Biochemist: How does a small protein get a hold on a site where greasy side chains lie among long charged ones, beside a strand with backbone groups free to hydrogen bond? Covering the greasy part is favorable, but stripping water from polar groups has a cost. Our target is the quinol monooxygenase YgiN from Bacillales.

The target sequence is: MSKYSLLGKFTVQEGKRDTLTDILLKAAESMMNLDECQIYLVNISEVELNTVYVYEVWRDEEAHQASLTLEATQTLIKRAKPIITGMERICTLKTVGGKGV

The starting minibinder, our first parent sequence, is: NKMKRIKLTKEERKKVQEMLDFAEEVLENGEADDEESADQLFRIAFWLYANFGIPVFGSEDEDDEEAVEKLIELLKELLEQ

Folding the sequences together gives this model.
């Protein structure tokens, strides 16, 4: 069964990347027991100093949409709001298989 | 415009209408700079980003009222699909 995957890009105020990374990693910890979320990776770049990329793999699109109502997601949103300068979906993907899924 | 390719389910349409009603009330009451209202408006923007990939960018030159007006326009465009 193919999976619903997405790559998001967040930009932050100068000097706030570590703060956003910590917020996102706490959200990832809250998802460790959520079977619907199979991968949640927080990624940084050595050249884009004010960005964080999040790669997610979900059982299906409905599972991802439902996650937006989770307390962990709402806490992430509240904490991230003061420092976020942009949010962009780089791509949405149908994961057809591979190692780690 | 990316909005033209989005088709809402019946449930999504109801939720978008509720979000639009809230955003319009905030603007009408002059509450765009209220902390609770701003938090809820950001949650709406995040939901649009997360569900539909609609980009949300903060502008340092954009005041709170202008941000709410742009959000209202996006929500109205979704309902017109």

Structural biologist: Every structure and binding outcome we discuss is computed, with none measured. In the starting model, the binder's second helix lays Phe42, Phe46 and Tyr49 across a target surface that includes Phe10, Ile77 and Met87. In the following loop, binder Val56 and Gly58 form backbone hydrogen bonds with target Met87 and Thr85.

Biochemist: Describe the change in predicted affinity from F46M.

Structural biologist: Predicted affinity falls. Binder Phe46 rests against Ile77, on a target helix, and Met87, on a target strand. With methionine there, the model cannot place the binder reliably. Methionine is hydrophobic too, but I suspect its thin, flexible chain is a poor substitute for a broad, rigid ring.

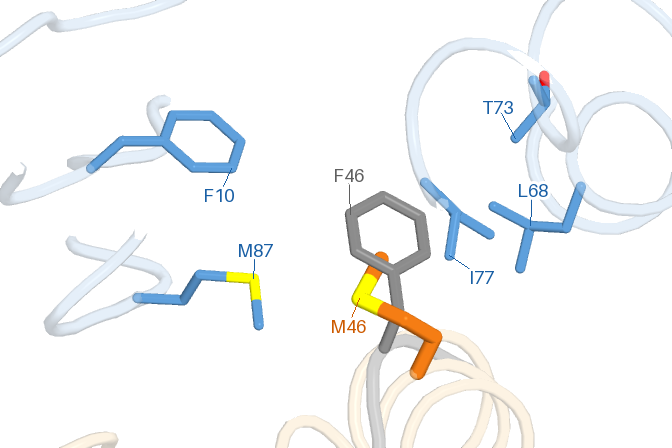
F46M is shown near target Phe10, Ile77 and Met87, with the old side chain gray, the new one orange and target residues blue. Throughout, dashed lines are the polar contacts of just the one model drawn; the discussion ignores those that don't recur across predictions.

Biochemist: Would you rate F46L as positive, negative or null for affinity?

Structural biologist: Negative, the prediction says. Again the ring's contacts with target Ile77 and Met87 give way to an uncertain binding mode. Leucine is less floppy than methionine but shorter than phenylalanine, so hydrophobicity without reach or a flat face seems insufficient.

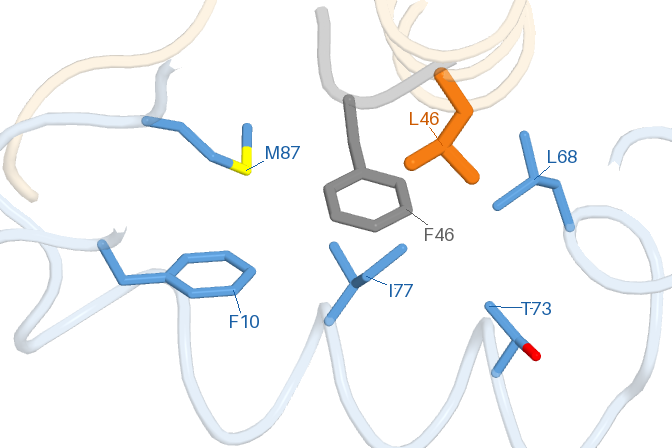
F46L is shown with target Phe10, Leu68, Ile77 and Met87.

Biochemist: If we make E12D, do we lose affinity?

Structural biologist: No, predicted affinity is about the same. Glu12, in the binder's first helix, only grazes target Gln65, and the shorter aspartate has no lasting contact with the target. The charge is preserved and there was little to lose. The parent sequence keeps Glu12.

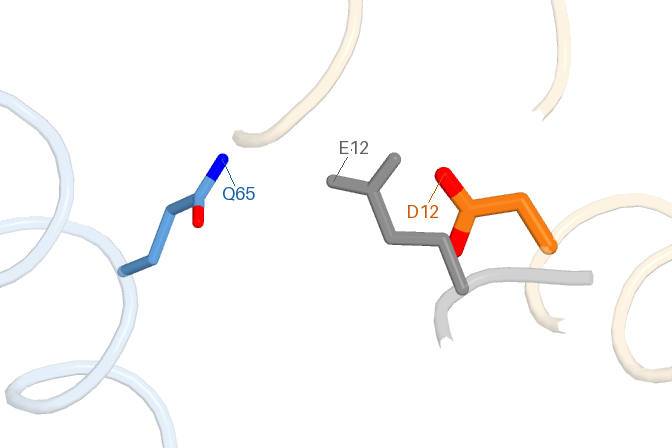
E12D is shown beside target Gln65.

Biochemist: How would F46L together with A50M change the interaction?

Structural biologist: It is predicted to weaken it. Binder Ala50, a helical turn beyond Phe46, touches target Leu68 and hydrogen bonds through its backbone to Arg89. This candidate has no dependable docked arrangement. Since F46L is unfavorable alone, we can say only that Met50 does not rescue it.

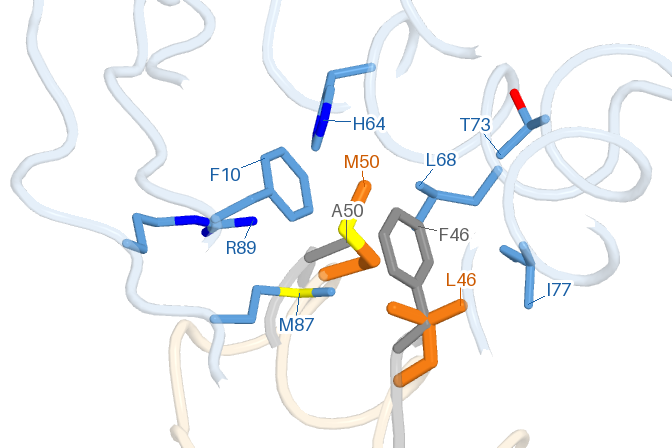
F46L and A50M are shown with target Leu68, Ile77, Met87 and Arg89.

Biochemist: I'm curious whether A38E with F42M holds the target more firmly than the parent sequence does.

Structural biologist: No, less firmly in the model. Both sit in the binder's second helix, where Ala38 brushes target Lys81 and Phe42 nestles among Ile77, Lys81, Ile84 and Met87. Glutamate could in principle pair with the lysine, but no trustworthy complex emerges to show that. Losing the ring may be the cost, though the two swaps cannot be separated.

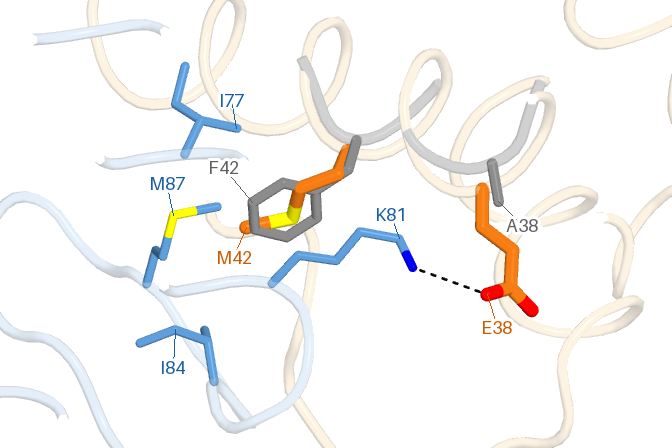
A38E and F42M are shown with target Ile77, Lys81, Ile84 and Met87.

Biochemist: What does F42E do to predicted affinity?

Structural biologist: It falls, and the binder's placement becomes uncertain. Target Lys81 might look like a partner for an acid, but the other neighbors of binder Phe42 are isoleucines and a methionine, and even lysine has a greasy stem. A carboxylate there would probably shed water with little compensation.

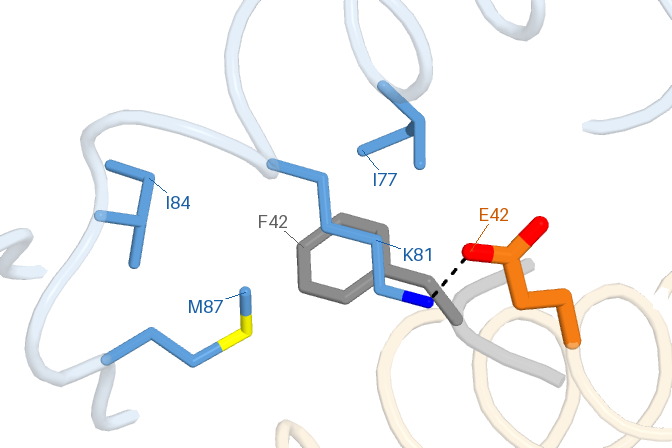
F42E is shown among target Ile77, Lys81, Ile84 and Met87.

Biochemist: Is F46Q positive, negative or null?

Structural biologist: Negative, most likely, by the prediction. Glutamine offers a polar amide where the binder's ring met target Ile77 and Met87, and the model settles on no clear complex. Those side chains are poor hydrogen-bonding partners, so this swap plausibly gives up both shape and chemical match.

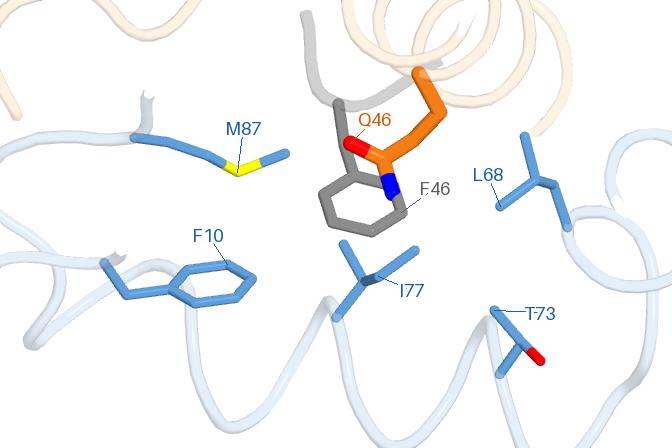
F46Q is shown near target Phe10, Ile77 and Met87.

Biochemist: Does Y49W cost us affinity?

Structural biologist: Yes, predicted affinity drops. Binder Tyr49 lies against the target's strands, meeting Phe10, Met87, Glu88 and Arg89. Tryptophan remains aromatic, yet leaves the docking in doubt. Its wider ring system may not fit where tyrosine does, although I have no reliable contacts to confirm that.

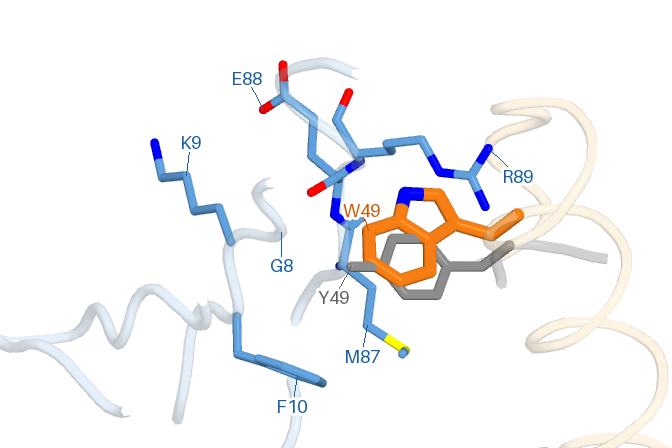
Y49W is shown with target Phe10, Met87, Glu88 and Arg89.

Biochemist: How would A38I alter the interaction?

Structural biologist: It would weaken it, according to the model. Binder Ala38 has only a glancing contact with target Lys81, and the isoleucine candidate cannot be positioned with confidence. So slight a contact does not explain the result. A bulky, beta-branched residue might crowd this edge or suit the helix less well.

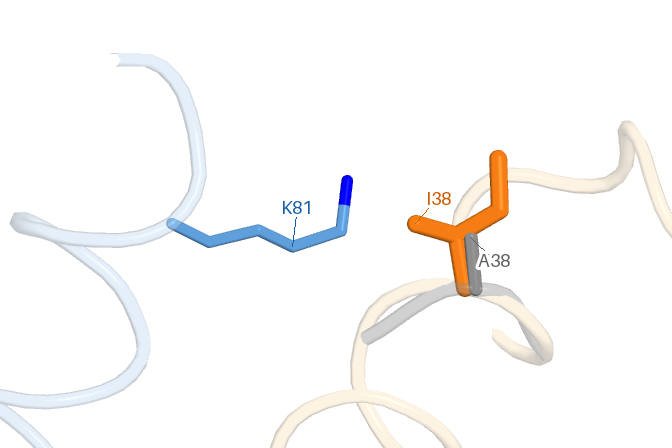
A38I is shown beside target Lys81, with the variant laid onto the parent's pose.

Biochemist: I'd like your view on whether V56I binds the target more firmly than the parent sequence.

Structural biologist: Yes, far more firmly, as predicted. Val56, in the binder's loop, makes a backbone hydrogen bond with target Met87. Isoleucine retains it and also presses its side chain against that methionine, while binder Phe57 shifts its contact from target Gly86 to Glu88. I infer that the extra carbon adds hydrophobic contact while preserving the beta-branching that suits strand pairing. This candidate becomes the parent sequence.

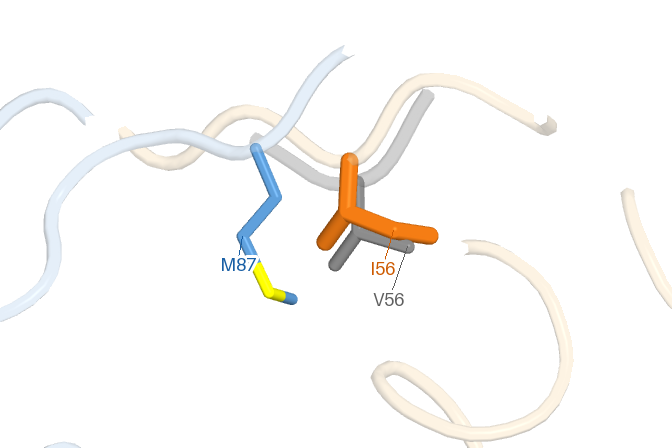
V56I is shown beside target Met87.

Biochemist: Describe the predicted change from A38W combined with G53W.

Structural biologist: Predicted affinity falls steeply. Binder Ala38 and the loop residue Gly53 merely skim target Lys81 and Arg89, respectively. With tryptophan at both, no convincing complex forms in the model. Either large ring could crowd the interface, and replacing glycine could strain the loop, but I cannot apportion the loss.

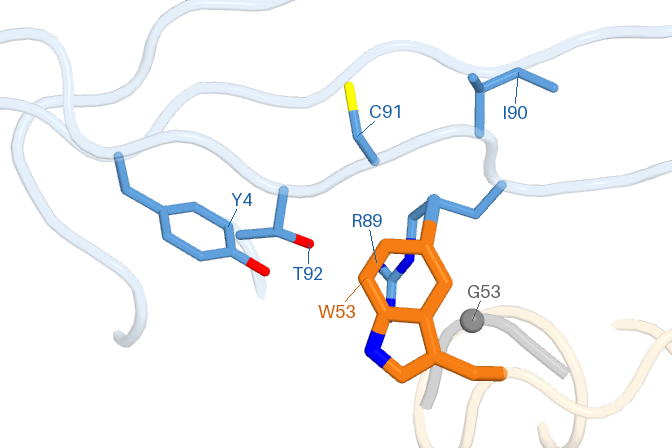
G53W is shown with target Tyr4, Arg89, Ile90, Cys91 and Thr92.

Biochemist: How do you rate F46W for affinity?

Structural biologist: Positive, in the prediction. Binder Trp46 keeps phenylalanine's contacts with target Ile77 and Met87 and extends to Phe10 and Leu76. This hydrophobic hollow apparently has room for a larger flat ring, which also fits the losses with methionine, leucine and glutamine. Trp46 joins Ile56 in the parent sequence.

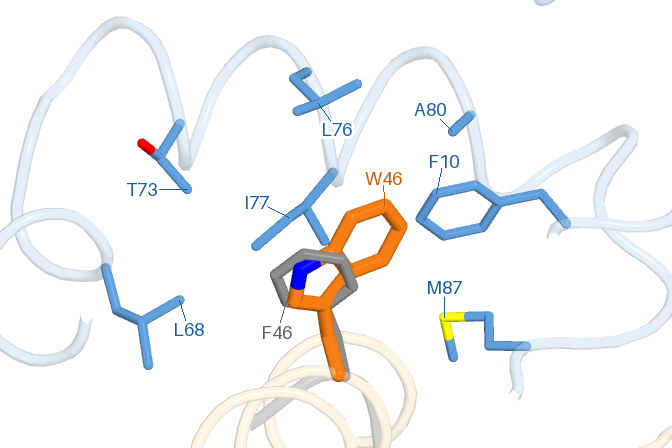
F46W is shown among target Phe10, Leu76, Ile77 and Met87.

Biochemist: If we make F42Q, do we give up affinity?

Structural biologist: Yes, a great deal is predicted to go. The binder's ring no longer lies among target Ile77, Lys81, Ile84 and Met87, and the model loses its confidence in the docking. Neutral glutamine is unfavorable, as glutamate was, so charge alone is unlikely to be the trouble. Both lack the ring's nonpolar surface.

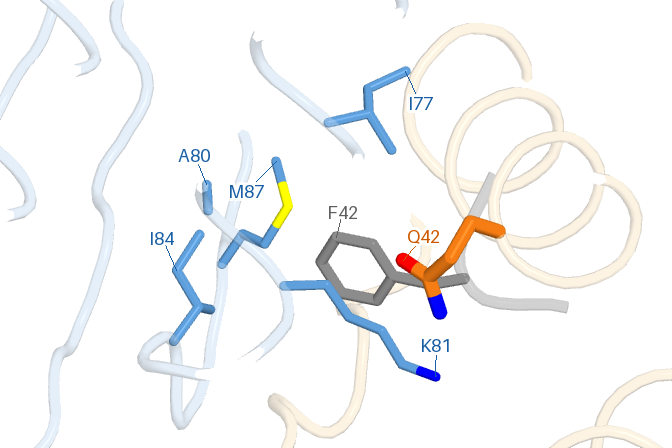
F42Q is shown with target Ile77, Ala80, Lys81, Ile84 and Met87.

Biochemist: What would G53N do to the interaction?

Structural biologist: It is expected to weaken it greatly. Binder Gly53 hardly meets target Arg89, whereas asparagine hydrogen bonds to it, so the contacts do not account for the loss. Perhaps the loop needs glycine's backbone freedom or its lack of bulk. That would also fit the candidate carrying Trp53.

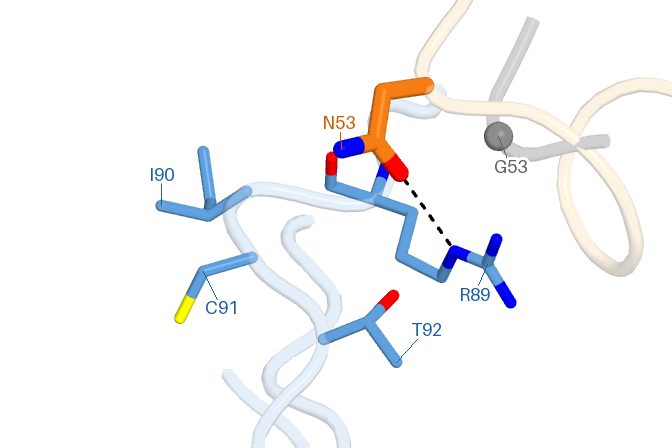
G53N is shown near target Arg89, Ile90, Cys91 and Thr92.

Biochemist: I wonder whether Y49N leaves the target more firmly bound than the parent sequence does.

Structural biologist: No, less firmly, the model suggests. Binder Asn49 keeps the backbone hydrogen bond that Tyr49 makes to target Arg89 in this parent, still touches Met87, and adds a hydrogen bond to the Met87 backbone. But the ring's packing against Phe10, Glu88 and Arg89 is gone, and the new bond seems not to repay it. With tryptophan also unfavorable, tyrosine's size and shape appear to matter.

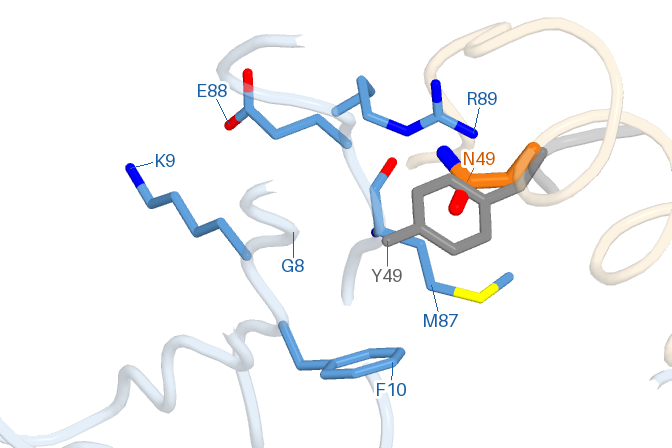
Y49N is shown with target Phe10, Met87, Glu88 and Arg89.

Biochemist: Describe how predicted affinity responds to A38S with N51A.

Structural biologist: Predicted affinity rises. Binder Ser38 hydrogen bonds to target Lys81, which alanine only brushed, and neighboring binder Asp39 gains a salt bridge to that lysine. Further along the helix, Asn51 has only faint contact with target Gln65 and Leu68 in this parent, while Ala51 hydrogen bonds to Gln65 through its backbone. A small hydroxyl plausibly suits the lysine, and alanine favors helices, but neither swap can take the credit alone. Both are carried forward.

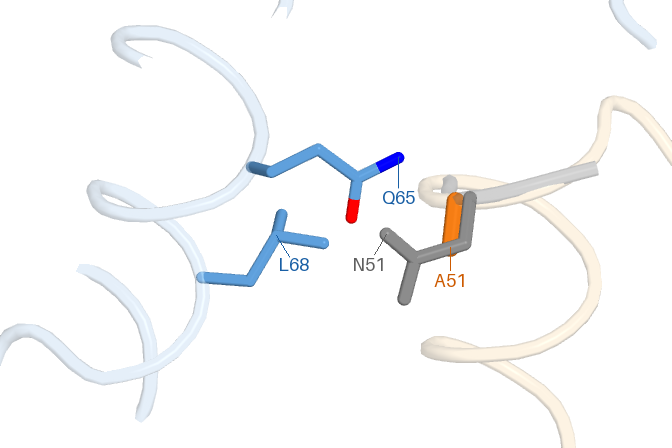
N51A is shown beside target Gln65 and Leu68.

Biochemist: Which design comes out best overall?

Structural biologist: That candidate, which carries A38S, F46W, N51A and V56I. Its interface is modelled with confidence, and its predicted binding is far better than the starting design's.

Its sequence is: NKMKRIKLTKEERKKVQEMLDFAEEVLENGEADDEESSDQLFRIAWWLYAAFGIPIFGSEDEDDEEAVEKLIELLKELLEQ

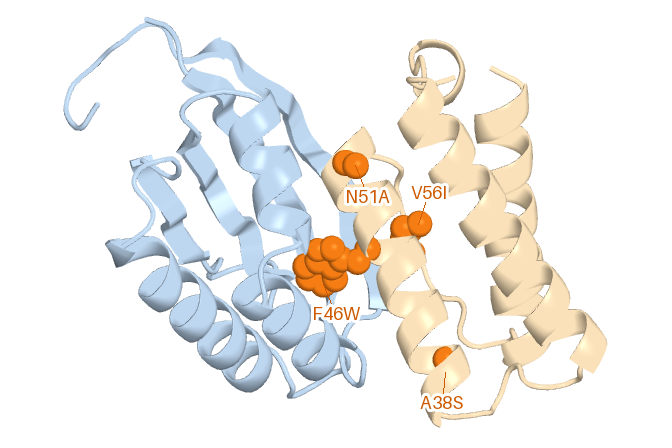
The final complex is shown with the target pale blue, the binder pale orange and the side chains that differ from the start as orange spheres.

Biochemist: So what does this target want from a binder?

Structural biologist: The predictions favor a helix of well-fitted aromatic rings, with a loop paired to the target's strand. On the binder, that means phenylalanine at 42 against target Ile77, Ile84 and Met87, tryptophan at 46 reaching Phe10 and Leu76, and tyrosine at 49 across the strands. Isoleucine at 56 adds contact with target Met87, which all these rings also touch, while the backbones of binder Ile56 and Gly58 supply the pairing.

At the rim, they favor binder Ser38 and Ala51 as a pair, with Asp39 meeting target Lys78 and Lys81, and they favor keeping Gly53. They disfavor polar residues at 42, 46 or 49, aliphatic replacements at 46, tryptophan at 49 and, more tentatively, bulk at 38. They also caution against choosing a swap only because it adds a hydrogen bond, especially when the price is a well-seated ring or a loop glycine.